Designing a nanobody against a Streptomyces ACB domain-containing protein

The binder covers a largely helical surface of this Streptomyces ACB domain-containing protein, along with a loop near its N-terminus. The surface mixes hydrophobic patches with lysine, arginine and acidic side chains. The binder is a 121-residue nanobody, numbered sequentially along its chain.

Target: MSVGLDNPEFAQAAENIKRLTDTPDTDTRLKLYAYFQQAIIGDASTHAPAGTLDFAAKAKWHAWNEVRGMDQSEATLKYIELAKAVLQR

Starting design: QVQLVESGGGLVQAGGSLRLSCAASGFTFPILVYYWYRQAPGKEREWVAAIAVERGTTRYADSVKGRFTISRDNAKNTVYLQMNSLKPEDTAVYYCNVASDSEDFLPDMYWGQGTQVTVSA

Modelled complex:
Amino acid sequence: MSVGLDNPEFAQAAENIKRLTDTPDTDTRLKLYAYFQQAIIGDASTHAPAGTLDFAAKAKWHAWNEVRGMDQSEATLKYIELAKAVLQR
Amino acid sequence: QVQLVESGGGLVQAGGSLRLSCAASGFTFPILVYYWYRQAPGKEREWVAAIAVERGTTRYADSVKGRFTISRDNAKNTVYLQMNSLKPEDTAVYYCNVASDSEDFLPDMYWGQGTQVTVSA
Repeated sequence: MSVGLDNPEFAQAAENIKRLTDTPDTDTRLKLYAYFQQAIIGDASTHAPAGTLDFAAKAKWHAWNEVRGMDQSEATLKYIELAKAVLQR
Repeated sequence: QVQLVESGGGLVQAGGSLRLSCAASGFTFPILVYYWYRQAPGKEREWVAAIAVERGTTRYADSVKGRFTISRDNAKNTVYLQMNSLKPEDTAVYYCNVASDSEDFLPDMYWGQGTQVTVSA
């Protein structure tokens, strides 16, 4: 089964999303981020970033951590599914 | 300014080797993935290889497995494609494509200008 690294549809979806002029809301962007990271890397680090003023980094980690355990092929499909829904809005 | 500069293309006889480079500069967020794509005349662009930066995981298209190797130099922010046992069907413009992290949580995608690889019979 293909994963984010070797799925051309996944890469194309990421590019298409970035071209949108009507940017999706923050919750949707965080879900896309989480599936992207899970599809490319797998599970988030075991510890949330601590002591940082970078609230975006904290939000990114929490979103990614919520999909911990999802295999990379499933995350790839979830990313594509969500991206297609956003592109059809 | 983000820049991706590809080099190393050229003309080579079948069975030969080439090493492509893609030098990345100007990124303010971490690079997540390097991809190599290629496009032959009259064909759609096709994926060739990828390397995930954090874990170094590599993937290859079936048509190049065992012949091509993707690697990176952490110190130089440069990705390479070592192409061995080249065949005429490998003739294409080869593109570097990079996904980087971003402020808006959507990875930024960047493309290089491409470098021509021509494999003669």

All structures are computed, and changes in binding reflect how a prediction rates each variant's interface, not a measurement. Each design is made from and compared with the best one so far, called the baseline.

Design 1 makes the edit A52K in CDR2, where the alanine rests against target L5. Introducing it is predicted to lower binding sharply. The binder no longer has a reliable modelled position, probably because a long, charged side chain fits poorly against this leucine.

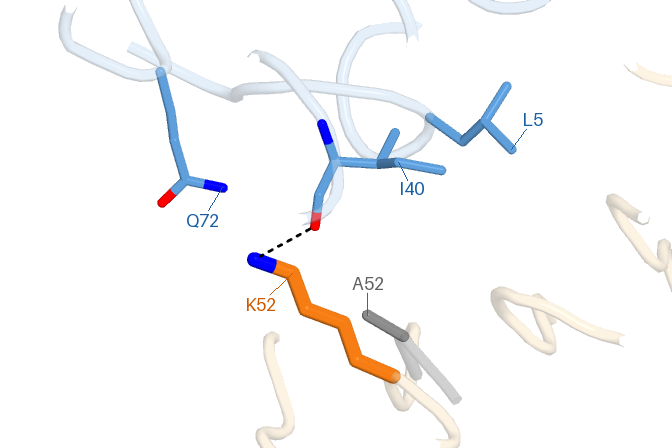
A52K with target L5, I40 and Q72; close-ups show the old side chain in gray, the new one in orange and target residues in blue. Dashes in these pictures mark polar contacts in a single prediction; the text follows the consensus of the predictions, so the two can differ.

Design 2 tests D108W in CDR3, replacing an aspartate that forms a salt bridge with target K18. The variant shows a large loss in predicted affinity. Tryptophan still touches K18, but its bulky ring appears a poor substitute for a small polar partner.

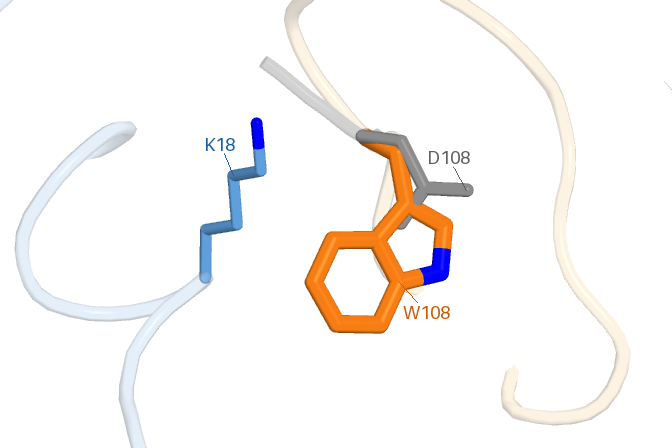
D108W with target K18.

Design 3 applies P107L to a CDR3 proline lying against target F36. Predicted binding is greatly reduced, and the complex becomes uncertain. Leucine is also hydrophobic, so proline's compact shape or its restraint of the backbone may be what matters.

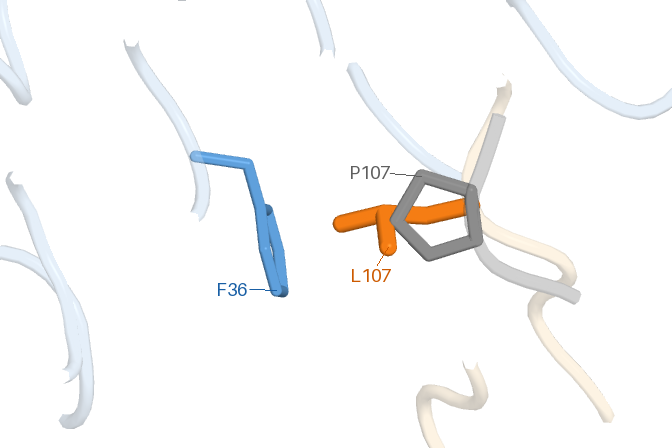
P107L with target F36.

In design 4, D104S replaces a CDR3 aspartate that pairs with target K18 and hydrogen bonds through its backbone to target R29. The edit is expected to lower binding. Serine keeps the backbone bond but loses the salt bridge, suggesting that the charge contributes.

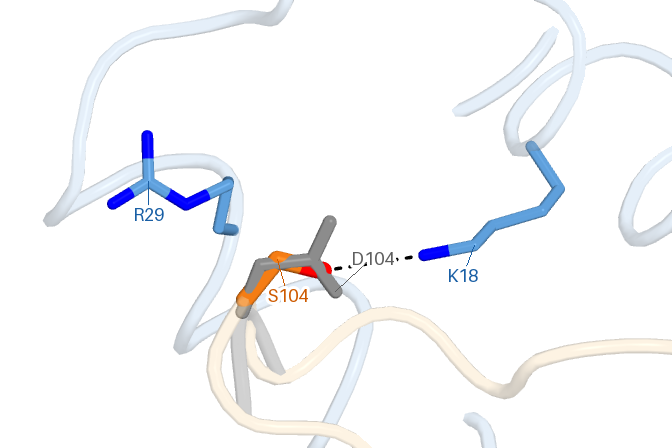
D104S with target K18 and R29.

Design 5, D101A, removes the CDR3 carboxylate that pairs with target K60. The result is a loss in computed affinity. Alanine makes no lasting contact, while binder F105 gains target Y33 and binder W47 leaves target L5. The missing salt bridge is the likeliest cause.

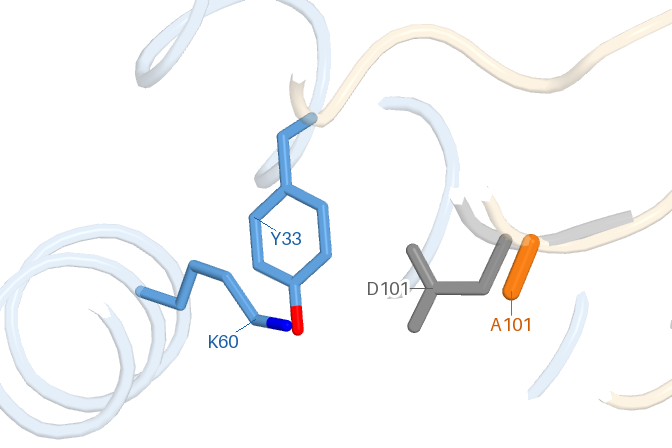
D101A with target Y33 and K60.

Design 6 introduces E103D at a CDR3 position with no persistent target contact. Predicted binding is enhanced, and this design becomes the baseline. Aspartate makes no persistent contact either, and binder W47 loses target L5, so the contacts do not explain the gain.

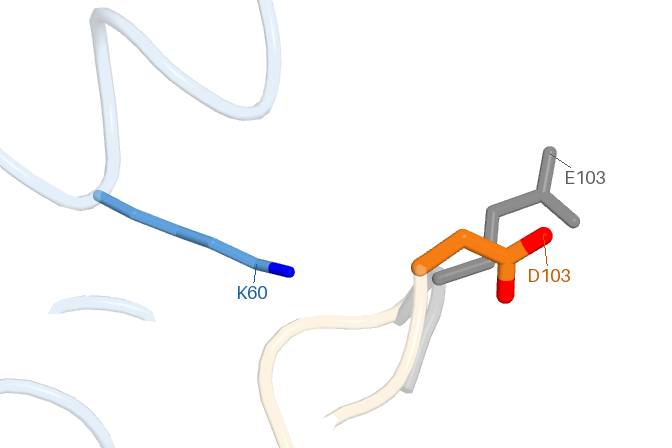
E103D with target K60.

Design 7 places V33Y in CDR1, where the valine touches target L5 and I40. Tyrosine is predicted to lower binding severely. No dependable binding arrangement emerges, perhaps because the ring is too large for the space between these hydrophobic residues.

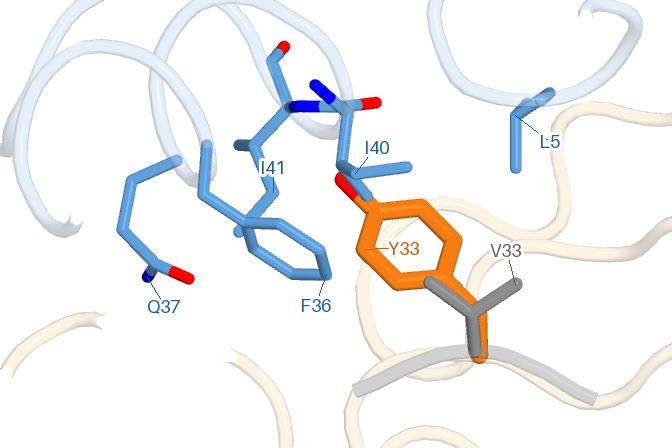
V33Y laid onto the earlier design's pose, with target L5, F36, Q37, I40 and I41.

Design 8 combines Y35L, R55K, D101N and M109R. In the baseline, binder Y35 touches target L5 and hydrogen bonds to the G4 backbone, and binder R55 bonds to the backbone of target I41 and D43. Binder D101 pairs with target K60, and binder M109 lies over target A14 and E15. The combination gives a large loss in predicted affinity and an unresolved complex. Several polar interactions are disturbed together, so no single edit can be blamed.

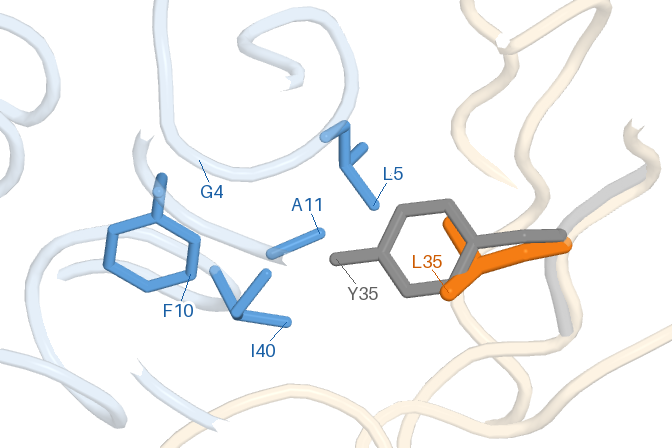
Y35L laid onto the earlier design's pose, with target G4, L5, F10, A11 and I40.

Design 9 makes the CDR2 edit I51L, at a residue that only grazes target L5. Predicted binding is maintained, and the baseline stays. Leucine is equally peripheral, which probably explains the tolerance, although binder Y35 loses its bond to target G4.

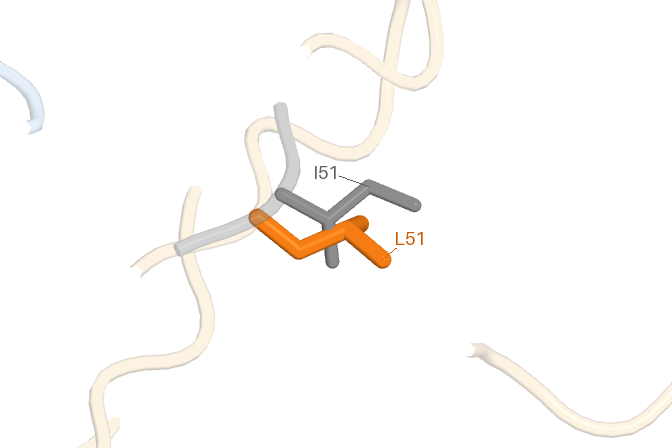
I51L, with no target residue close enough to be drawn.

Design 10 shortens a CDR1 side chain with L32V, where the leucine contacts target F36. The edit is expected to leave binding intact and is not carried forward. Valine meets target I40 instead, apparently trading one hydrophobic contact for a comparable one.

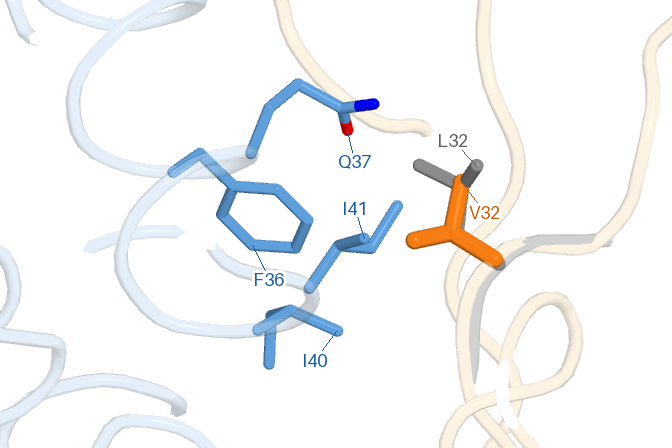
L32V with target F36, Q37, I40 and I41.

Design 11 tests L106M in CDR3. The leucine nestles among target I17, R29 and L32, and its backbone bonds to target K18. The variant shows a loss in predicted affinity. Methionine retains these contacts and also reaches target T23 and P24, so the contacts alone do not account for the loss. Branched leucine may fit better than a longer, more flexible chain.

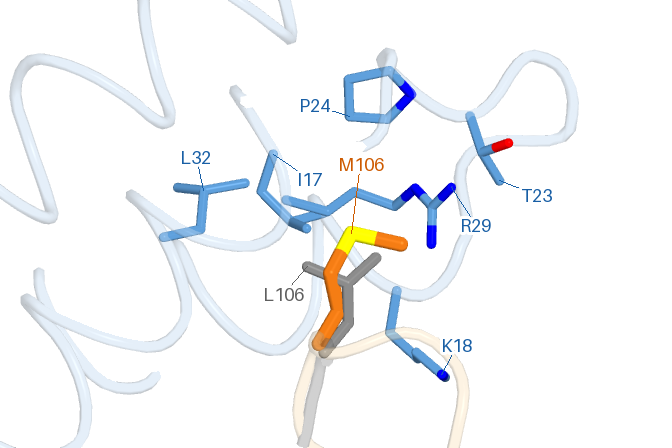
L106M with target I17, K18, T23, P24, R29 and L32.

In design 12, R59A trims a CDR2 arginine that touches target L5 and forms a salt bridge with target D6. Computed binding is essentially maintained, leaving the baseline in place. Alanine still touches both residues, and binder Y35 shifts from target G4 and L5 to A11. This salt bridge seems dispensable.

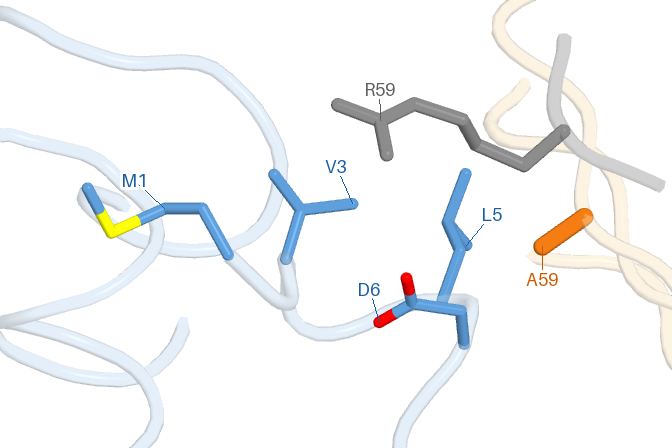
R59A with target M1, V3, L5 and D6.

Design 13 introduces M109F in CDR3, where the methionine covers target A14 and E15. The edit is predicted to raise binding and joins E103D in the baseline. Phenylalanine covers the same residues, and its flat, rigid ring may sit better on the helix beside the small alanine. Binder Y35 also moves from target G4 and L5 to A11, and binder W111 loses its nonpolar contact with target E15.

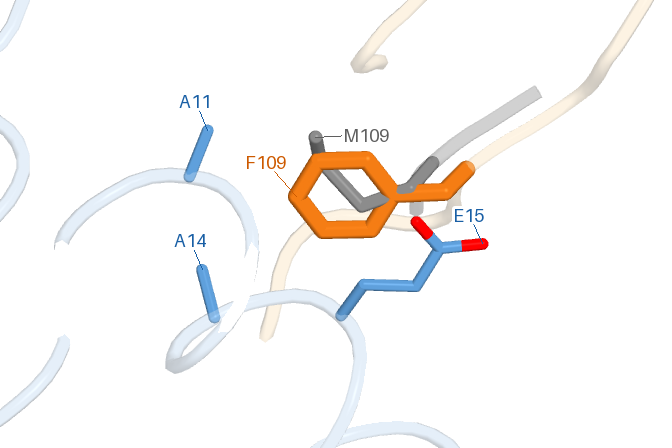
M109F with target A11, A14 and E15.

Design 14 applies Y35H to the CDR1 tyrosine now resting on target A11. It brings a steep loss in predicted affinity. Histidine touches target L5 instead, and binder W47 loses target P8. The smaller, more polar ring probably fills this space less well.

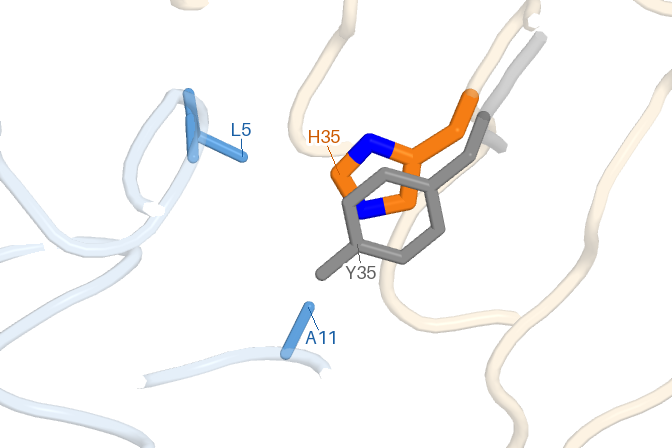
Y35H with target L5 and A11.

Design 15 combines L32T, T57V, T58V and F109E. Binder L32 touches target F36, binder T57 touches target L5, binder T58 has no regular partner, and binder F109 covers target A14 and E15. Predicted binding is strongly reduced, with no trustworthy placement of the binder. A glutamate beside target E15 could be repelled, but the edits are not separated.

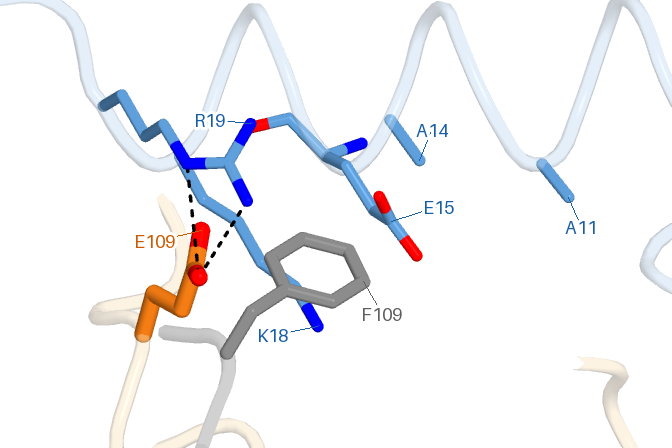
F109E with target A11, A14, E15, K18 and R19.

Design 16 adds a hydroxyl with F105Y, on a CDR3 ring that contacts target R29, L30, Y33, A56 and K60. The edit is expected to leave binding about the same and is not retained. Tyrosine keeps all these partners except Y33, suggesting that either ring serves.

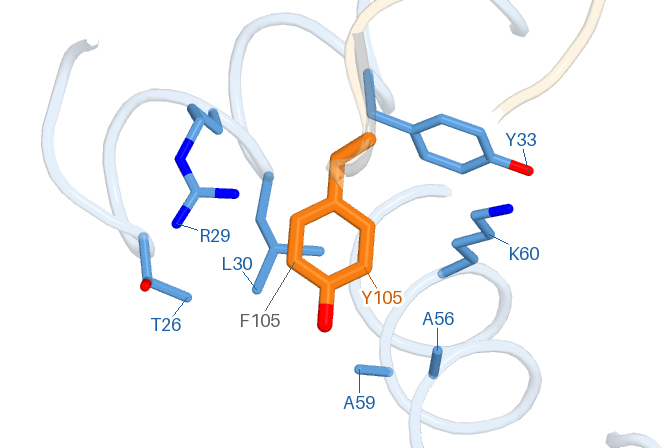
F105Y with target T26, R29, L30, Y33, A56, A59 and K60.

Design 17 combines R55Y, S102L, D104W and D108Q. Binder R55 lies against target I41, the backbone of binder S102 bonds to target K60, and binder D104 and D108 both pair with target K18. The variant shows a large loss in computed affinity, and its position on the target is uncertain. Stripping the charge around K18 while adding bulk is a plausible cause, though individual effects are unknown.

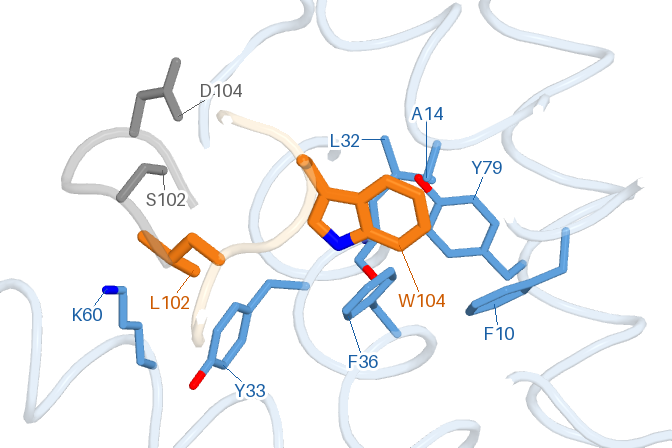
D104W and S102L laid onto the earlier design's pose, with target F10, A14, L32, Y33, F36, K60 and Y79.

Design 18 combines F29S, Y34F, T57Y and D108S. Binder F29 and Y34 in CDR1 make no sustained target contact, binder T57 touches target L5, and binder D108 pairs with target K18. Predicted binding is enhanced, and all four edits enter the baseline. The new CDR1 residues remain out of contact, binder Y57 lies against target I41, and binder S108 hydrogen bonds to K18. Binder D103 now touches target A56 and approaches the like-charged target D54. The added aromatic contact and preserved polar link may help, but no edit can be credited alone.

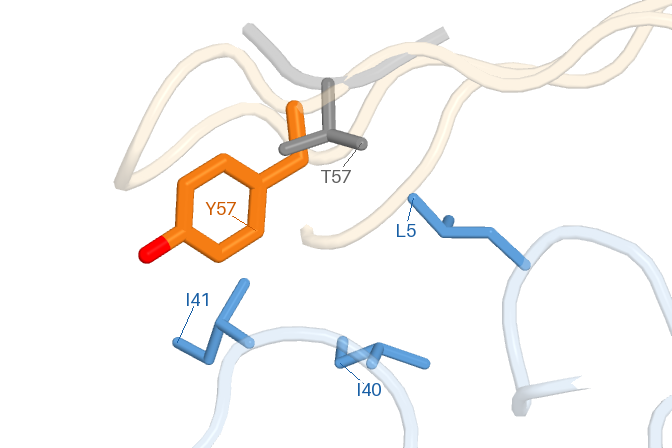
T57Y with target L5, I40 and I41.

Design 19 tests D104A, at the aspartate that still pairs with target K18 and bonds through its backbone to target R29. Alanine is predicted to lower binding drastically, and the complex cannot be modelled reliably. As with D104S, the lost charge is the likely reason, and it may matter more now that binder position 108 is neutral.

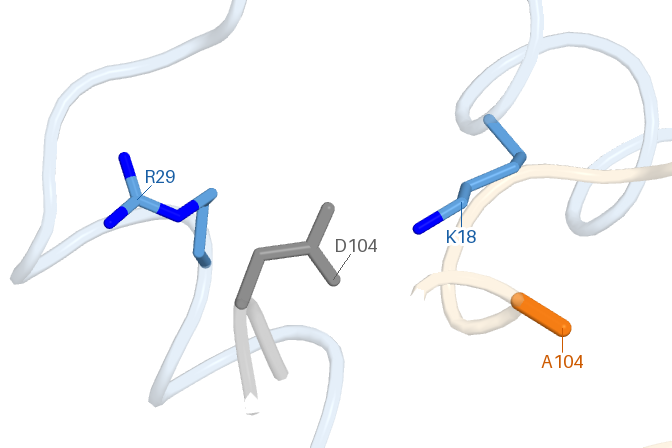
D104A laid onto the earlier design's pose, with target K18 and R29.

The best design overall is design 18, carrying F29S, Y34F, T57Y, E103D, D108S and M109F. Its interface is modelled with confidence, and its predicted binding is far better than that of the starting design.

Final design: QVQLVESGGGLVQAGGSLRLSCAASGFTSPILVFYWYRQAPGKEREWVAAIAVERGYTRYADSVKGRFTISRDNAKNTVYLQMNSLKPEDTAVYYCNVASDSDDFLPSFYWGQGTQVTVSA

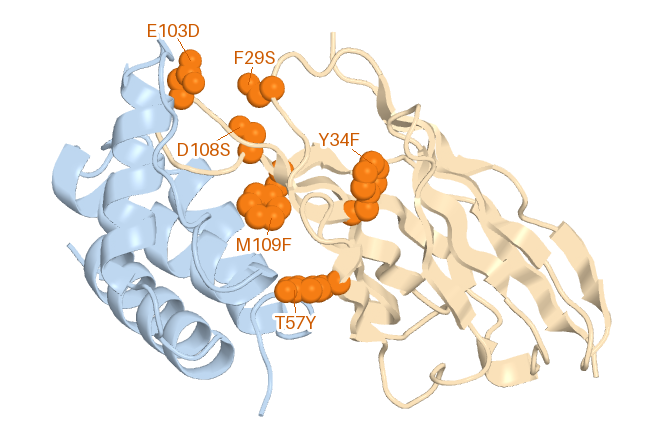
The final complex, with the target in pale blue, the binder in pale orange and side chains that differ from the start as orange spheres.

The predictions favor a CDR3 that combines acidic anchors with well-fitted hydrophobic residues: binder D104 against target K18, D101 against target K60, L106 among target I17, R29 and L32, and P107 on target F36. Binder position 105 accepts phenylalanine or tyrosine, while 109 favors phenylalanine over methionine and 103 favors aspartate over glutamate. A small polar residue, aspartate or serine, suits position 108.

Around target L5, I40 and A11, the predictions favor compact side chains at binder positions 33 and 52 and tyrosine at 35. Binder Y57 on target I41 belongs to the best design but is not tested alone, and binder positions 32, 51 and 59 tolerate the single edits tried. The changes to avoid are neutralizing binder D101 or D104, replacing P107 or Y35, lengthening L106, and placing bulky residues at 33, 52 or 108.